# A nanobody against the helix and strand face of quinone reductase

The starting design was a 124-residue nanobody (VHH) set against a helix and the neighbouring strands of quinone reductase from Pseudomonadota. All structures and binding effects described here were computed rather than measured.

Target sequence: MATVAYRLLGISGSLRSQSTNTAVLKALASRLGDRATMSLFSLNDIPLYNADLEAEALPASVAALKEAISQAAGLIICSPEYNYGTSGVLKNALDWASRPGFNSPLKNKPVLIMTSSPGVLGGVRAQSQLRETLSATLSRVVCSPQIVIPGVNQKIQDGHFVDETTIEFMLAAVDHLVAEIRMLASGPVS

Starting design: EVQLVESGGGVVQPGGSLRLSCAASGFTISNAALYWYRQAAGIERELIASITIKGDTNYVDSVKGRFTISRDNSENTMYLQMNSLRAEDTGLYYCTAYDLFAIIISDDDKNPYWGQGTLVTVSS

Structure prediction before any mutation:
Amino acid sequence: MATVAYRLLGISGSLRSQSTNTAVLKALASRLGDRATMSLFSLNDIPLYNADLEAEALPASVAALKEAISQAAGLIICSPEYNYGTSGVLKNALDWASRPGFNSPLKNKPVLIMTSSPGVLGGVRAQSQLRETLSATLSRVVCSPQIVIPGVNQKIQDGHFVDETTIEFMLAAVDHLVAEIRMLASGPVS
Amino acid sequence: EVQLVESGGGVVQPGGSLRLSCAASGFTISNAALYWYRQAAGIERELIASITIKGDTNYVDSVKGRFTISRDNSENTMYLQMNSLRAEDTGLYYCTAYDLFAIIISDDDKNPYWGQGTLVTVSS
């Protein structure tokens, strides 16, 4: 089958330069092969949501984020778990990207969620919070086994995520994401 | 090595026109959201115009109706047409590109990318 590789957008929920969530996404991106391509969008420049900013002139970083989401065939989010939830920076980006209500670039967008933590649970509570948020944004969270990455700090070597078993599990989840994207592109009957 | 190079700045009388160009190399603008900023002496850069990859434009109120942003993907260049120039338009004009589909493998990626600026002076 001749296929055009879908463009995926990766979003890390952590801003710091040695982010484990960014390392996870970079490792996945390098291993995608023919499945898809993935770009990463940095949240460093996204201001706190403020309706006054939206009303005056949309910040360039927000406009670019929304356009990147709109142009992507699907999203891959890798979030830490802070205080039993997703990070503030990620929630804030989703609040911006959910505008305008009911007609945002997140509507009907296929999304794969991954979470990580240094502990044994791998961010399972952040998983639940993100699923609730993405249901409110009318997004299509992909139906696959949850990708939770426990003990994430021990899986980083020289700034690179190196756990092969987790990478294979993530690649299988990407196959589910790509299948969802293909169904949307081909339509239900034709 | 990504570069954005602005040109077309200069000295112009009030009411005059200038066309700024921003030539890109090292990436293709067809996948980029594109922006013009200006910076007057002693103040922060302000966003004045934007154009999406689909060609949708937006402008701040102070330039609406006088400035037009455009893109030429075949020449890998974007433009800012500035008409009815005023003294308050004096400043450095920077182009900016967010490459929306950049594959980011290294921490050295500088997306968004910035030009060095071109000076526009509106004076009699």

Residues are numbered sequentially along each chain, not by an antibody scheme.

CDR3 supplied much of the interface. Its Y98 lay against target F41, A60, S61 and A64, while its L100 rested on target A64, E67 and A68 and made a backbone hydrogen bond to target S39. Further along the loop, F101 met target R7 and Q71, I104 covered target L40, and D107 formed a salt bridge with target K26.

In CDR1, N31 hydrogen-bonded to target R7. Binder Y35 packed against target A60 and hydrogen-bonded to its backbone, and framework L47 touched the same alanine. In CDR2, T52 and I53 leaned on target E67, which also hydrogen-bonded to the I53 backbone.

## CDR2 beside the target helix

Predicted binding with K54S held about level. The CDR2 lysine had only grazed target E67 and Q71, and the serine kept a faint contact with E67. The long, positive side chain apparently contributed little, and the starting sequence remained the working design.

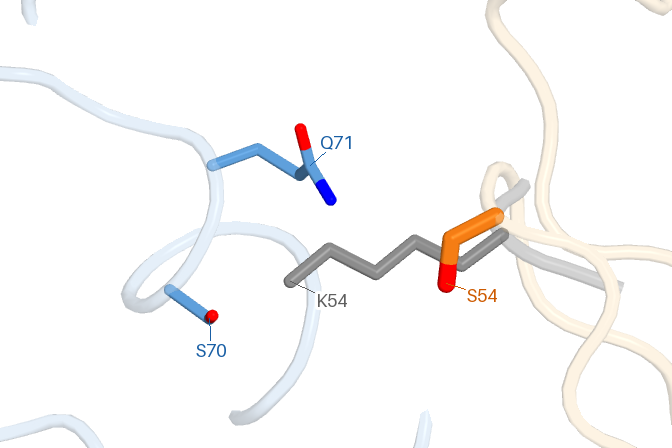
Binder K54S near target S70 and Q71, with the old side chain in gray, the new one in orange and target residues in blue. Throughout, dashed lines are the polar contacts of just the one model drawn; the description keeps to bonds found in a majority of the models.

Introducing K54E was predicted to raise binding to the target. Where lysine had made glancing contacts, glutamate formed a hydrogen bond to target Q71. A carboxylate is a good acceptor for a glutamine amide, which plausibly explained the gain. This variant became the working design.

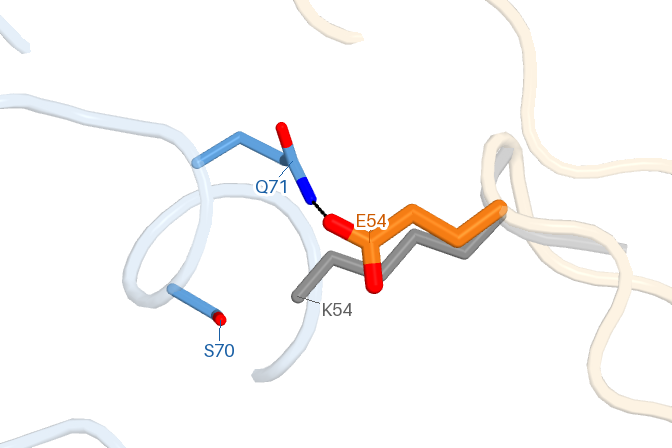
Binder K54E with target S70 and Q71.

## CDR3 and CDR1 across the helix and strands

Applied to the working design, F101G, I105D and S106D together strongly disfavored modelled binding and were not kept. Binder F101 had lain against target R7 and Q71, whereas I105 and S106 only brushed target K26. The variant could not be placed reliably. Glycine removed the ring and probably loosened CDR3, while the aspartates added adjacent negative charges, but these effects could not be separated.

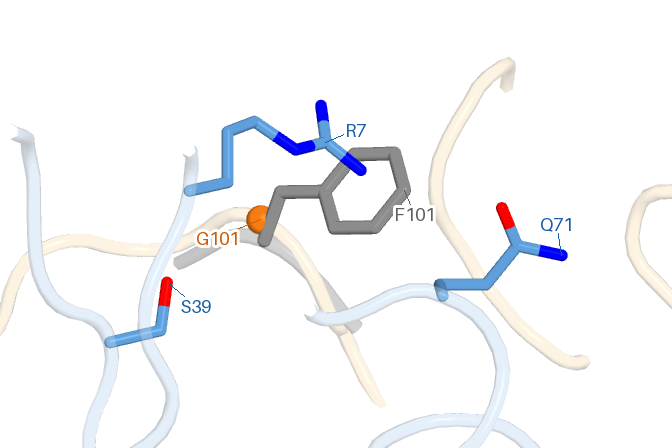
Binder F101G with target R7, S39 and Q71.

Predicted affinity for the Y35D, I104M and S106D variant went down sharply. In the working design, binder Y35 covered target A60 and hydrogen-bonded to the backbone of A60 and A64. Binder I104 sat on target L40, and S106 skimmed target K26. No dependable pose emerged, and the variant was dropped. A short, charged aspartate seemed a poor partner for an alanine-rich helix, although the other substitutions may have shared the blame.

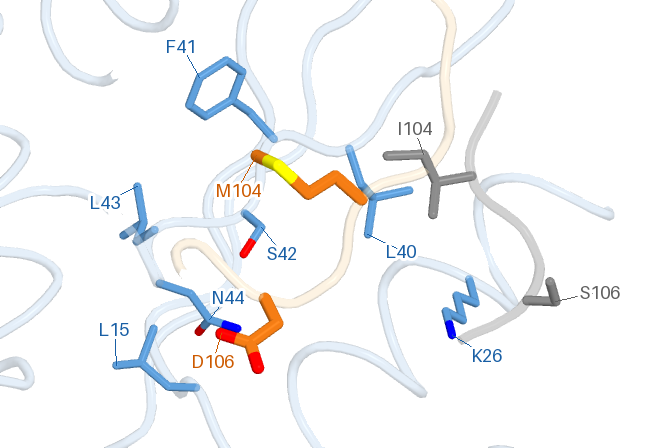
Binder I104M and S106D, laid onto the working design's pose, with target L15, K26 and L40 through N44.

Computed binding with Y35M, E54L and Y98F worsened greatly. The substitutions removed the binder's ring and hydroxyl beside target A60, its hydrogen bond to target Q71, and the hydroxyl of the tyrosine lying between target F41 and the helix. All the new side chains were nonpolar, so hydrophobicity alone was apparently insufficient. With no trustworthy pose to inspect, the cause stayed unresolved, and the working design stood.

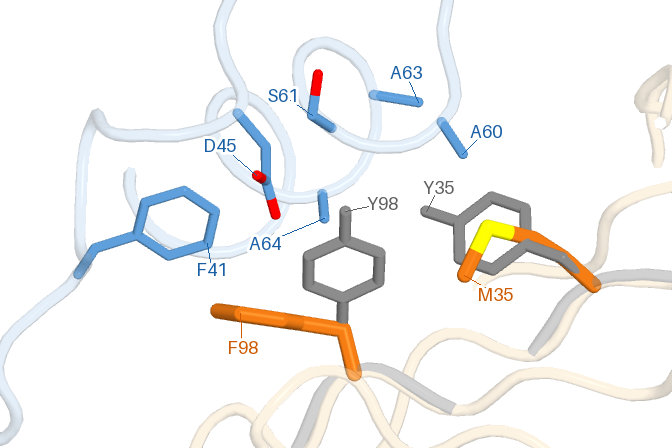
Binder Y98F and Y35M, overlaid on the working design's pose, with target F41, D45, A60, S61, A63 and A64.

Introducing L100N was expected to lower binding severely, and it was discarded. This CDR3 leucine had packed against target A64, E67 and A68, with its backbone bonded to target S39, but the asparagine variant found no convincing placement. Asparagine is close to leucine in shape, so polarity was the likely problem: its amide would give up water to face alanine methyl groups that offer no hydrogen bonds.

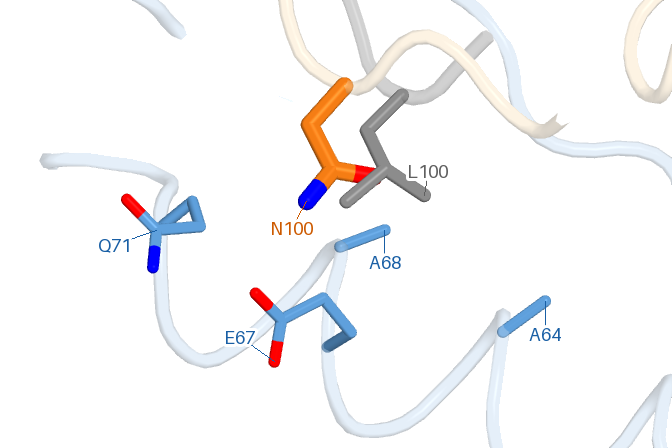
Binder L100N with target A64, E67, A68 and Q71.

Applied to the working design, A102D disfavored predicted binding and was set aside. Alanine and aspartate at this CDR3 position both made only marginal contact with target S39 and L40, so the contacts did not explain the loss. An unpaired charge near the target strand was one possible cost.

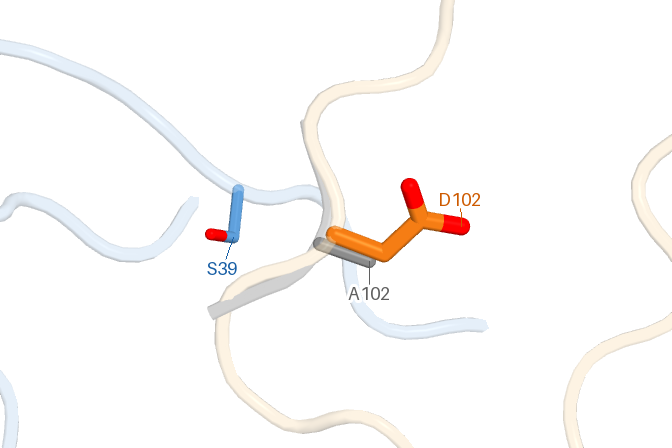
Binder A102D beside target S39.

Predicted affinity for the T52S, S106N and P112K variant went down. In CDR2, serine lacked the threonine methyl group and lost most of the packing on target E67. In CDR3, N106 remained at the fringe of target K26, while K112 turned a faint contact with target D45 into a salt bridge. Binder N111 gained a hydrogen bond to the target L40 backbone, but binder Y98 lost its packing on target A60 and S61. The new polar contacts seemingly failed to repay a looser fit on the helix, and none of the substitutions was kept.

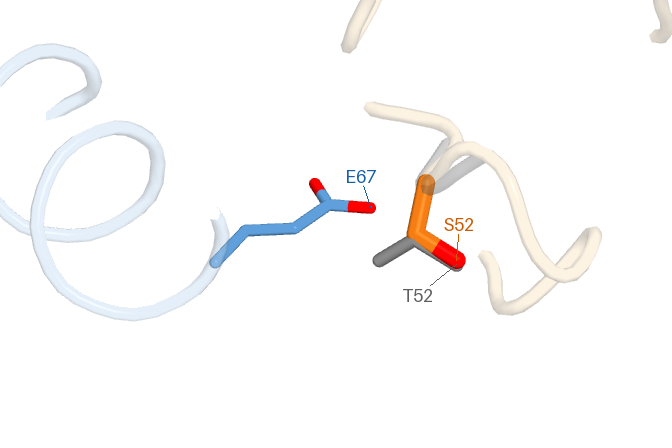
Binder T52S beside target E67.

Modelled binding with L100R worsened drastically, leaving the working design unchanged. Leucine's seat on target A64, E67 and A68 gave way to an uncertain pose. Arginine could in principle have paired with target E67, but together with the asparagine result, this suggested that the site preferred a compact, nonpolar side chain.

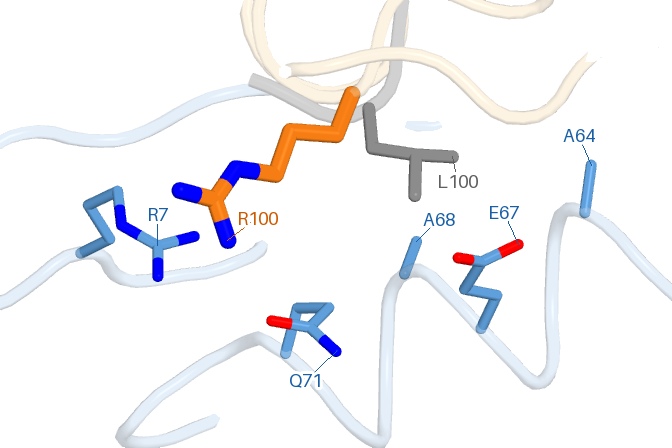
Binder L100R, laid onto the working design's pose, with target R7, A64, E67, A68 and Q71.

Introducing S106N alone was predicted to leave binding essentially intact, and it was not carried forward. Either side chain only skimmed target K26. The earlier loss with T52S, S106N and P112K therefore more likely came from T52S, P112K or the combination.

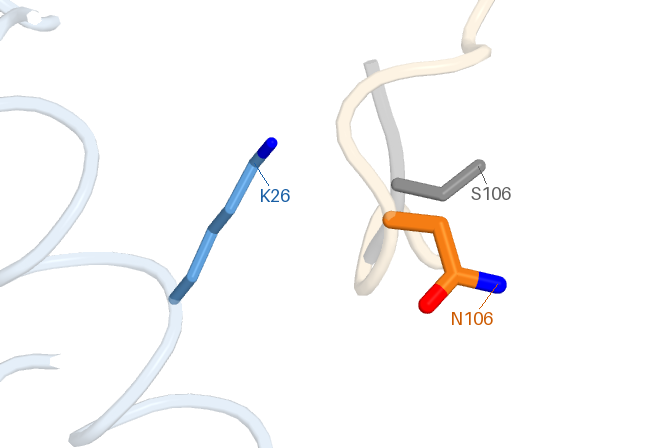
Binder S106N beside target K26.

Applied together, Y98R, F101A and D107N heavily disfavored computed binding and were rejected. The binder gave up the ring between target F41 and the helix, the ring against target R7 and Q71, and the charge paired with target K26. The resulting placement was too uncertain to read. Lost aromatic packing was a reasonable explanation, though no substitution was isolated.

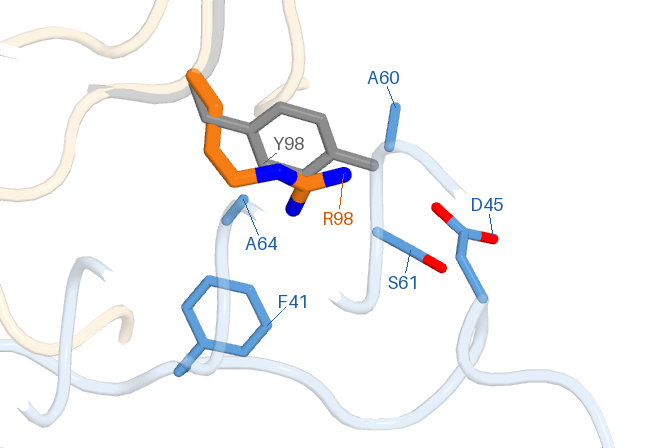
Binder Y98R, overlaid on the working design's pose, with target F41, D45, A60, S61 and A64.

Predicted affinity for the Y35L and Y98Q variant fell steeply. Both binder tyrosines had rested against target A60 and its helical neighbours, and without them no reliable complex emerged. Broad, flat rings may cover this stretch of small side chains better than leucine or glutamine can. The working design still carried only K54E.

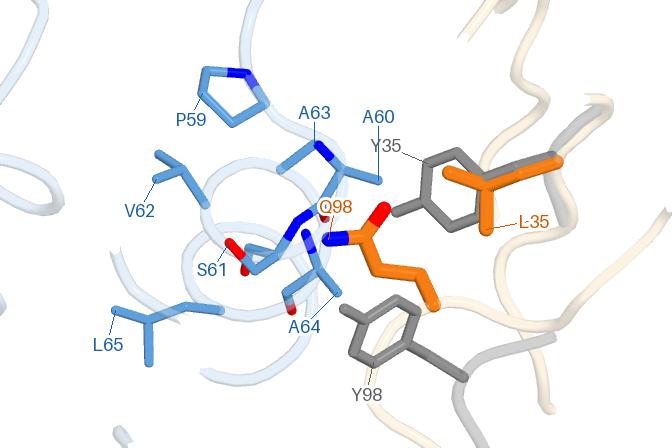
Binder Y98Q and Y35L, laid onto the working design's pose, with target P59 through L65.

Computed binding with A102V worsened, so alanine stayed. The binder's valine kept the light contacts with target S39 and L40 and also brushed target M38, which offered no clear explanation. Since both a charged and a nonpolar replacement had fared worse, room beside the strand may have been limiting.

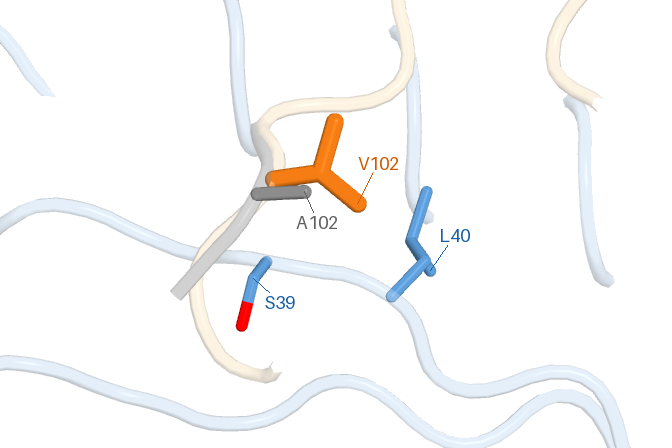
Binder A102V with target S39 and L40.

## The helix flank and the CDR3 rim

Introducing Y35F, E54S and D107E was predicted to raise binding greatly, and this variant became the working design. Binder F35 lost the tyrosine's hydrogen bonds but packed against target A63 as well as A60. Binder S54 gave up the bond to target Q71 and only grazed E67. At binder position 107, the salt bridge with target K26 was replaced by faint contacts with target S17 and Q18.

These contacts did not readily explain so large a gain. A fully nonpolar ring may have suited the target alanines better, but the credit belonged to the set as a whole. The lost polar contacts were evidently dispensable in this combination.

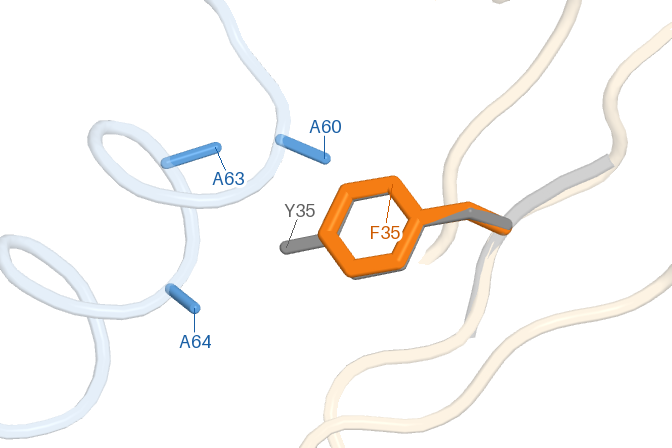
Binder Y35F with target A60, A63 and A64.

Applied to the new working design, T52R and S106G favored predicted binding, and both were kept. Binder R52 packed against target E67 as threonine had, with a complementary charge but no salt bridge. Binder position 106 moved from the edge of target K26 to the edge of S42 and D45 as the pose shifted.

The backbones of binder I103 and I105 now hydrogen-bonded to the target L40 backbone, and I105 packed against target S39. In exchange, binder Y98 lost its packing on target F41, L100 its bond to target S39, and F101 its packing on target Q71. Glycine's flexibility may have let CDR3 pair with the strand, although neither substitution was tried alone.

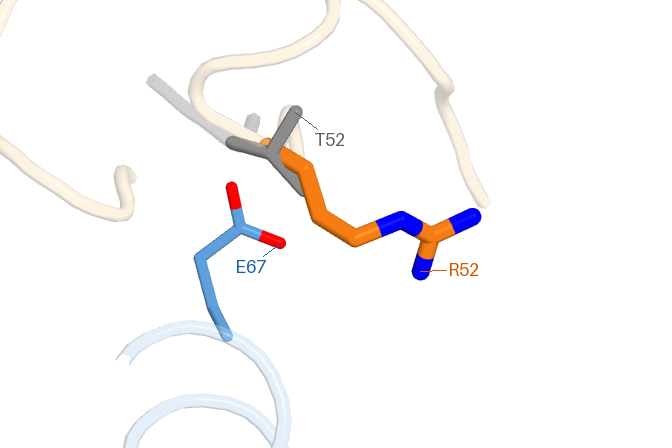
Binder T52R beside target E67.

## The interface as a whole

This last variant was the best design, with far better predicted binding than the start and a confidently modelled interface. Its net substitutions were Y35F, T52R, K54S, S106G and D107E.

Final design: EVQLVESGGGVVQPGGSLRLSCAASGFTISNAALFWYRQAAGIERELIASIRISGDTNYVDSVKGRFTISRDNSENTMYLQMNSLRAEDTGLYYCTAYDLFAIIIGEDDKNPYWGQGTLVTVSS

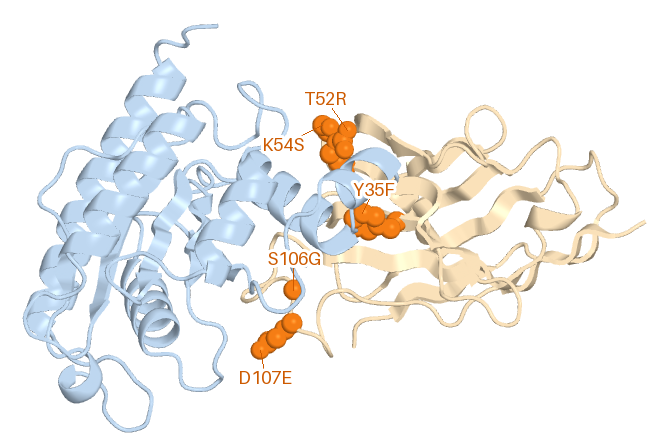
The final complex, with the target in pale blue, the binder in pale orange and side chains that differ from the start as orange spheres.

Against the target's alanine-rich helix, the predictions favored aromatic rings at binder positions 35 and 98 and leucine at 100. The evidence was clearest for L100, where polar and charged replacements each caused a large loss. Support for F35, Y98 and F101, the last resting on target R7, came only from combined substitutions. Binder R52 and I53 covered target E67, while position 54 accepted lysine, serine or glutamate.

Along target S39 to S42, the favored design used backbone hydrogen bonds from binder A102, I103 and I105, with a small alanine at 102 and glycine at 106. The salt bridge to target K26 was not required, and binder D108 near target D45 remained a possible, untested repulsion.

Overall, the predictions favored nonpolar packing on the helix and backbone pairing along the strand. They argued against making binder position 100 polar, enlarging 102, stripping the aromatic rings, or trading helix packing for a peripheral salt bridge.